# Editing a nanobody against an oxidoreductase subunit

The target is NAD(P)H-dependent oxidoreductase subunit E from an Erysipelotrichaceae bacterium.

Target sequence: MNDEERSLLIKLITSYEDDFLGVDQTSLLACLKDIQATFGLIPEEALSLMSTQLKTSPAILRGLILRSPSLRTETKVHTITLCNGERCSNRGSEAFIRSVEKALGISVGSKTKDGRFELKTQRCLHRCEFGINVNIDASEHTQMTLEKLLSELKKI

Starting nanobody, numbered sequentially along the chain: EVQLQESGGGLVQAGGSLRLSCAASGSISGVEYIGWYRQAPGKQREVVAVIESDGTPYYVDSVKGRFTISRDNAKNTVYLQMNSLKPEDTAVYYCNVLYQTIKLTEEWGKGTLVTVSS

Computed backbone of the complex, before any changes:
Amino acid sequence: MNDEERSLLIKLITSYEDDFLGVDQTSLLACLKDIQATFGLIPEEALSLMSTQLKTSPAILRGLILRSPSLRTETKVHTITLCNGERCSNRGSEAFIRSVEKALGISVGSKTKDGRFELKTQRCLHRCEFGINVNIDASEHTQMTLEKLLSELKKI
Amino acid sequence: EVQLQESGGGLVQAGGSLRLSCAASGSISGVEYIGWYRQAPGKQREVVAVIESDGTPYYVDSVKGRFTISRDNAKNTVYLQMNSLKPEDTAVYYCNVLYQTIKLTEEWGKGTLVTVSS
């Protein structure tokens, strides 16, 4: 977000300051809708700015967004690449792919509902001799299990 | 998965006090926040108080100075101490958690009724 966009965002949030003495959900939702109308989505920086300027809980803001399907957040999409090549299949990659789909609640080729993760396959990751291989963005992981994958995703 | 059970509601005269409890099953360490919402007949469910993972409380203006939210991690329980109750506080009170595993998840309790008579 550049300085001009940030200044505009601050002005929008400032227009709501006099109406807030707490966690008035109607006013917070109106502010979020105005931000989205202006920027096309809700920038992640907007949540921290709203929390600070309006003296409200970040968790309340996230809950409002979760319950409001029309609101879209700026979320960095992390790509999880699973191996589905012949050598990886001999090591159980198909079952692993199914377990990841179940845990994330999505199919390969889709994004999670919150937009944070997308799931892809690739026939060869060139590390098959080290067990089940997964890339998380540019990070290469070998000997992956579902538990290890979920642990890594929590870090980001 | 986290499951929530509220208790402590009931009938109380204006000016009185009640203490609501929300007992959580499952692991609640690392929960981003736990909160209390309420819904009066014919109205939208509204936030009453939330407590962040660091213990920072937030209150709707109408309850500031009268209600206190607190958290006991050893008992997996969140409390709402409600003092100086008014008839306008009459509502079903719901416990709510927001937490992040792989996706952002919200869970609600079944609710406990608070009736404040004049």

All structures and binding effects here are model predictions, and experiments might show something different.

1. The first edit puts tryptophan in place of Leu104, in the nanobody's CDR3 loop, and is predicted to improve binding. The starting nanobody cannot be placed reliably on the target, whereas this design settles with Trp104 against the target's Arg62 and Leu66. The ring plausibly offers a nonpolar surface to the leucine and the arginine's carbon stem. This design becomes the parent, the basis for further edits.

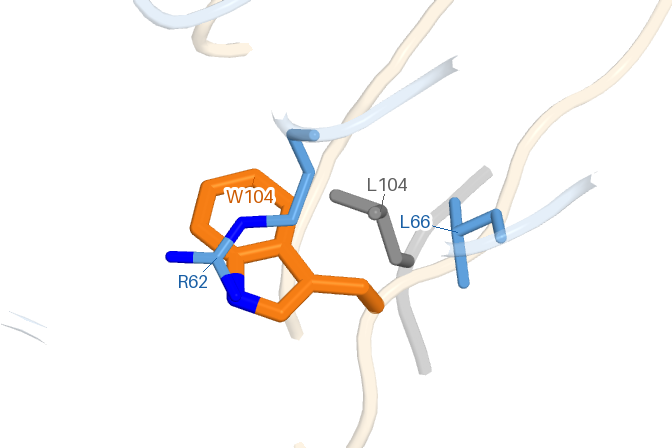
Tryptophan (orange) in place of Leu104 (gray), with the target's Arg62 and Leu66 (blue). Here and below, any dashes link polar atoms that lie close in one sampled model; only those that persist from model to model count as bonds in the text.

2. With arginine in place of Glu106 in CDR3, predicted affinity decreases sharply. The parent's glutamate forms a salt bridge with the target's Arg67, and the edited nanobody has no dependable placement. The likely cause is that an attraction has become a repulsion between positive charges. The parent stays.

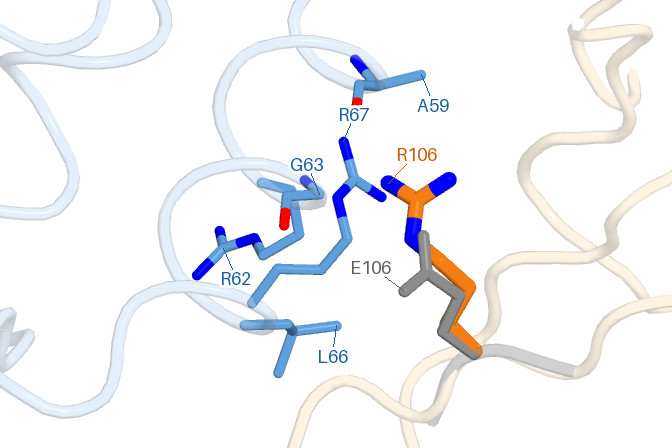
Arginine in place of Glu106, overlaid on the parent's pose, with target residues including Arg62, Leu66 and Arg67.

3. Aspartate in place of Glu106 leaves predicted affinity about the same. The shorter acid keeps the salt bridge to the target's Arg67 and rests against its Leu66. Meanwhile, the nanobody's Ile102 and Trp104 lose contact with the target's Phe117 and Leu66, respectively. Charge seems to matter more than length here, and the edit is not kept.

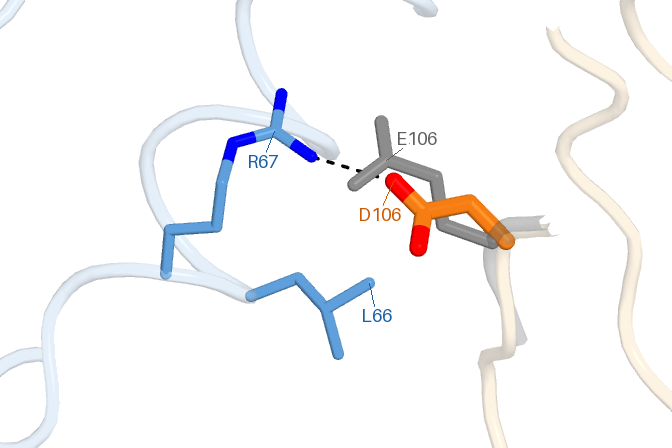
Aspartate in place of Glu106, with the parent overlaid on the new pose beside the target's Leu66 and Arg67.

4. Valine in place of Ile102, also in CDR3, performs much like the parent in silico. Isoleucine lies against the target's Phe117 and Leu150 and makes a backbone hydrogen bond to its Arg116. With valine the pose shifts, and the side chain meets the target's Arg116 and Ile156, perhaps a roughly even trade. Ile102 remains.

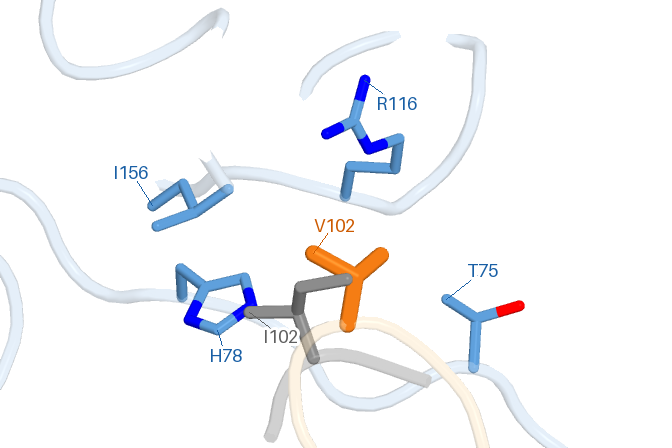
Valine in place of Ile102, with the parent overlaid on the new pose and target residues including Arg116 and Ile156.

5. This design has leucine in place of both Ile102 and Lys103, and proline in place of Thr105. It is less likely to bind, by the model. In a shifted pose, Leu102 makes its backbone hydrogen bond to the target's Asp114 instead of Arg116, Leu103 meets the target's Thr112, Asp114 and Phe117, and Pro105 finds no lasting partner. The nanobody's Val47 gains contacts, but its Tyr58, Leu98 and Trp104 come away from the target's Thr56, Ala59 and Arg62, respectively. Those losses may outweigh the gains, and none of the edits is kept.

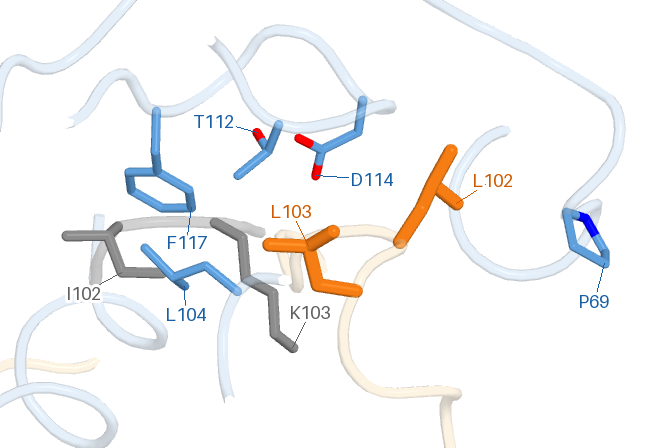
Leucines in place of Ile102 and Lys103, with the parent overlaid on the new pose near the target's Thr112, Asp114 and Phe117.

6. Phenylalanine in place of Leu98, proline in place of Lys103 and leucine in place of Trp104 are together predicted to impair binding severely. In the parent, Leu98 sits against Ala59 and Arg62 on a target helix, with Trp104 further along the same helix. No convincing pose survives these CDR3 edits. Altered packing or a proline-constrained loop could be responsible, and the parent is unchanged.

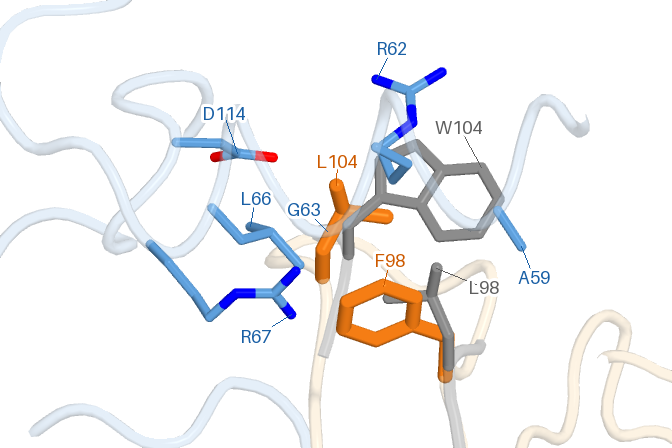
Phenylalanine in place of Leu98 and leucine in place of Trp104, overlaid on the parent's pose near the target's Ala59, Arg62 and Leu66.

7. Next come aspartate in place of Tyr58 in CDR2, tyrosine in place of Leu98 and arginine in place of Lys103. The design underperforms badly in silico, and its position on the target becomes uncertain. Tyr58 covers the target's Thr56, Ser57 and Ile60 in the parent, a surface that a small charged side chain probably suits poorly. The other edits may share the blame, and all are dropped.

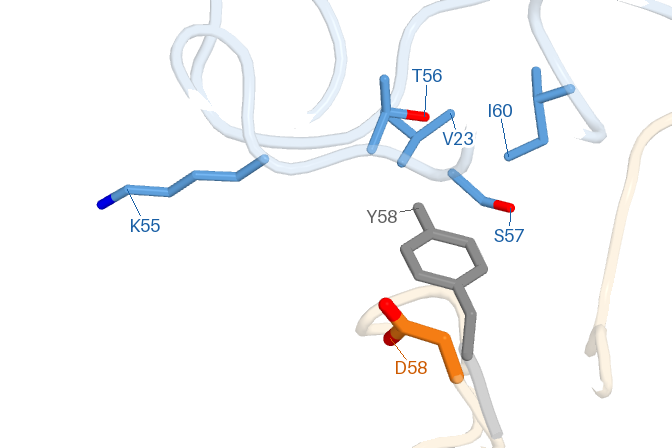
Aspartate in place of Tyr58, overlaid on the parent's pose near the target's Thr56, Ser57 and Ile60.

8. With leucine in place of Tyr33 in CDR1, predicted affinity decreases. The tyrosine rests on the target's Ala59, while the leucine design finds no reliable pose. A nonpolar side chain alone apparently cannot do tyrosine's job, so Tyr33 stays.

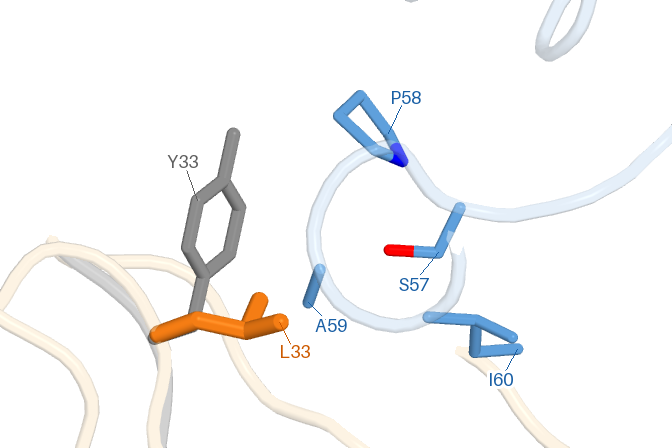
Leucine in place of Tyr33, overlaid on the parent's pose beside the target's Ser57, Pro58, Ala59 and Ile60.

9. Valine in place of Lys103 makes the nanobody more likely to bind, by the model. Lysine only grazes the target's Asp114, whereas valine nestles against its Thr112, Asp114 and Phe117. The nanobody's Trp104 also gains a backbone hydrogen bond to that aspartate. Despite the nearby negative charge, this spot seems to reward compact packing over a long, flexible positive side chain. This design is the new parent.

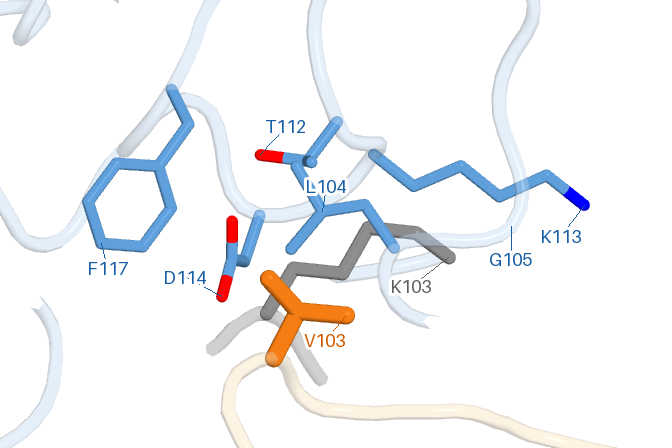
Valine in place of Lys103, with target residues including Thr112, Asp114 and Phe117.

10. Combining tryptophan in place of Tyr33, glycine in place of Leu98 and valine in place of Thr105 is predicted to impair binding greatly. The model no longer settles on a pose. In the parent, Tyr33 and Leu98 both meet the target's Ala59, so enlarging one and removing the other's side chain may spoil the fit there, though no edit is isolated. The parent stays.

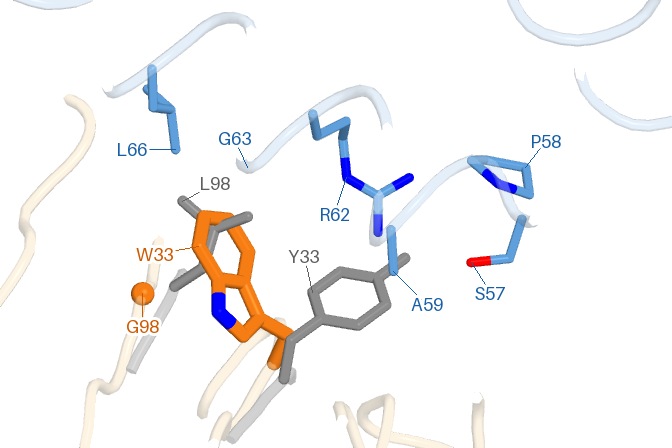
Tryptophan in place of Tyr33 and glycine in place of Leu98, with target residues including Ala59 and Arg62.

11. With lysine in place of Val103, aspartate in place of Trp104 and glutamate in place of Thr105, the design is far less likely to bind, by the model. It has no trustworthy placement. Charged side chains now replace those that lay against the target's Phe117 and Leu66, and burying them would probably be costly. These edits are discarded.

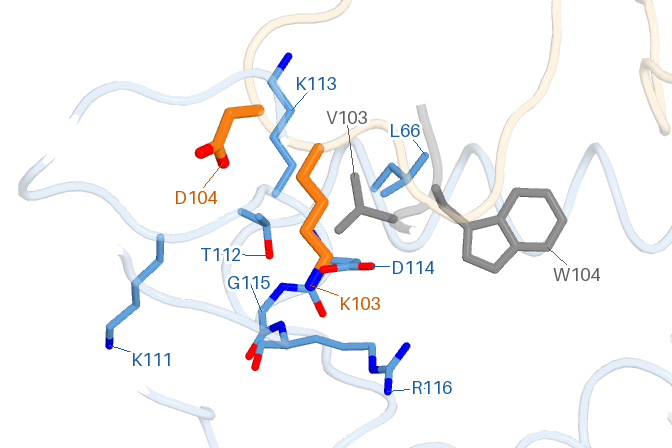
Lysine in place of Val103 and aspartate in place of Trp104, overlaid on the parent's pose near the target's Leu66, Thr112 and Asp114.

12. This design carries glutamate in place of Thr101, leucine in place of Trp104 and aspartate in place of Glu106, all in CDR3. It outperforms the parent by a wide margin in silico. Glu101 just brushes the target's Lys154, where threonine had no stable contact. The nanobody's Leu104 keeps tryptophan's contacts and adds packing on the target's Asp114, while Asp106 holds the salt bridge to the target's Arg67 and leans on its Leu66. Elsewhere, the nanobody's Glu32 gains a salt bridge to target Arg62, its Tyr33 reaches target Ile60, and its Tyr37 hydrogen bonds to target Arg67. Its Val47 and Tyr58 leave that isoleucine, and its Ile102 leaves the target's own Leu104. Aspartate alone was neutral and leucine earlier trailed tryptophan, so the benefit probably depends on the surrounding sequence. All three edits pass into the new parent.

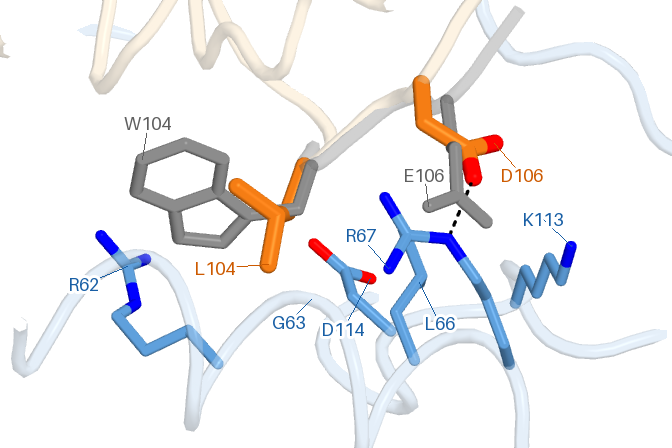
Leucine in place of Trp104 and aspartate in place of Glu106, with target residues including Arg62, Leu66, Arg67 and Asp114.

13. Valine in place of Tyr33 underperforms in silico. In this parent, tyrosine touches the target's Ala59 and Ile60 and hydrogen bonds to its Arg67. Valine keeps only the alanine contact, presumably because it lacks both the reach and the hydroxyl. Tyr33 is retained.

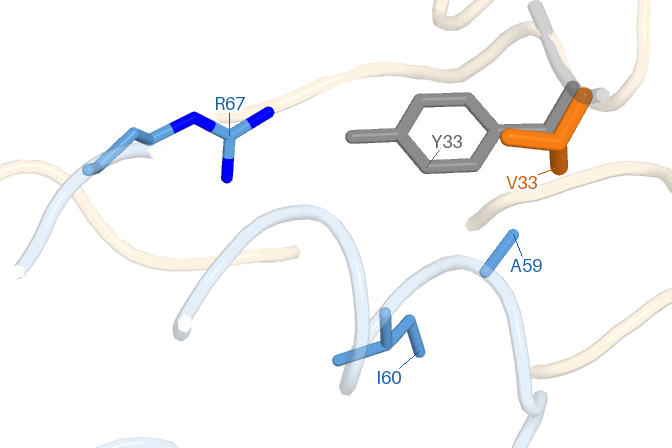
Valine in place of Tyr33, with the target's Ala59, Ile60 and Arg67.

14. With leucine in place of Tyr58, tyrosine in place of Asn96 in CDR3 and alanine in place of Leu104, predicted affinity decreases steeply. Leu58 only skims the target's Ser57, where tyrosine covered both it and Thr56. Ala104 still holds the target's Asp114 but misses its Arg62 and Leu66. Tyr96 preserves a hydrogen bond to target Arg67, yet the nanobody's Tyr37 and Asp61 lose theirs to that arginine and target Gly22. A new salt bridge from Asp106 to target Lys113 apparently cannot offset the combined losses, and the parent stands.

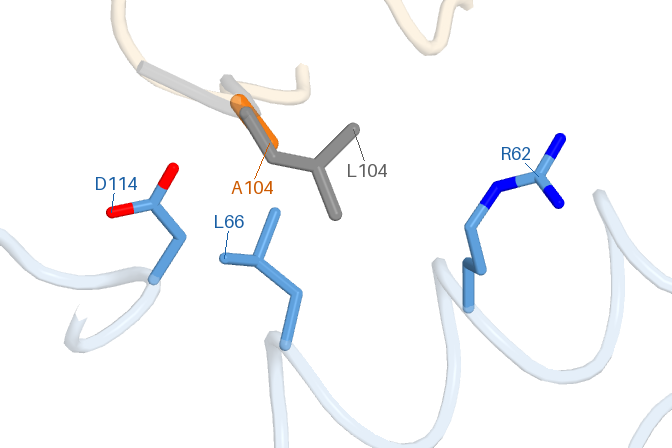
Alanine in place of the nanobody's Leu104, with the target's Arg62, Leu66 and Asp114.

15. Phenylalanine in place of Tyr33, threonine in place of Val50 in CDR2 and valine in place of Thr105 are predicted to impair binding heavily. No clear pose emerges. Phenylalanine lacks the hydroxyl for bonding to the target's Arg67, and threonine adds a polar group where valine met the target's Ile60. Either could matter, as could replacing Thr105, although it scarcely reaches the target's Leu66. The edits are not kept.

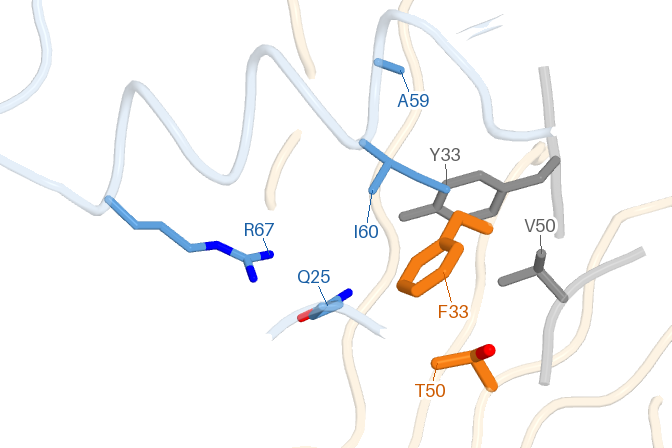
Phenylalanine in place of Tyr33 and threonine in place of Val50, overlaid on the parent's pose with the target's Gln25, Ala59, Ile60 and Arg67.

Design 12 is the best overall, with a confidently modelled interface and far higher predicted affinity than the start. Its net edits are glutamate in place of Thr101, valine in place of Lys103 and aspartate in place of Glu106.

Final sequence: EVQLQESGGGLVQAGGSLRLSCAASGSISGVEYIGWYRQAPGKQREVVAVIESDGTPYYVDSVKGRFTISRDNAKNTVYLQMNSLKPEDTAVYYCNVLYQEIVLTDEWGKGTLVTVSS

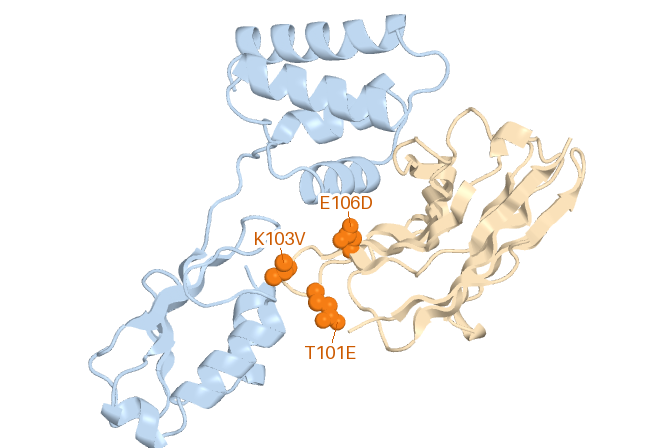
The final complex, with the target in pale blue, the nanobody in pale orange and side chains that differ from the start as orange spheres.

The predictions favor a binder that gives acidic and hydrogen-bonding partners to the target's helical Arg62 and Arg67. Arg67 takes an acid at nanobody position 106, plus hydrogen bonds from Tyr33, Tyr37 and Asn96, while Arg62 pairs with the nanobody's Glu32 and Gln100.

Around these, the model favors aromatic and nonpolar packing. The nanobody's Tyr33, Val50, Tyr58 and Leu98 cover the target between Thr56 and Gly63, its branched Ile102 and Val103 meet target Phe117, and a leucine or tryptophan at its position 104 reaches target Arg62 and Leu66.

Single edits argue against arginine at nanobody position 106 and against leucine or valine in place of Tyr33. Less directly, combined edits warn against a run of charges at 103 to 105, alanine at 104, and replacing Tyr58 or Leu98.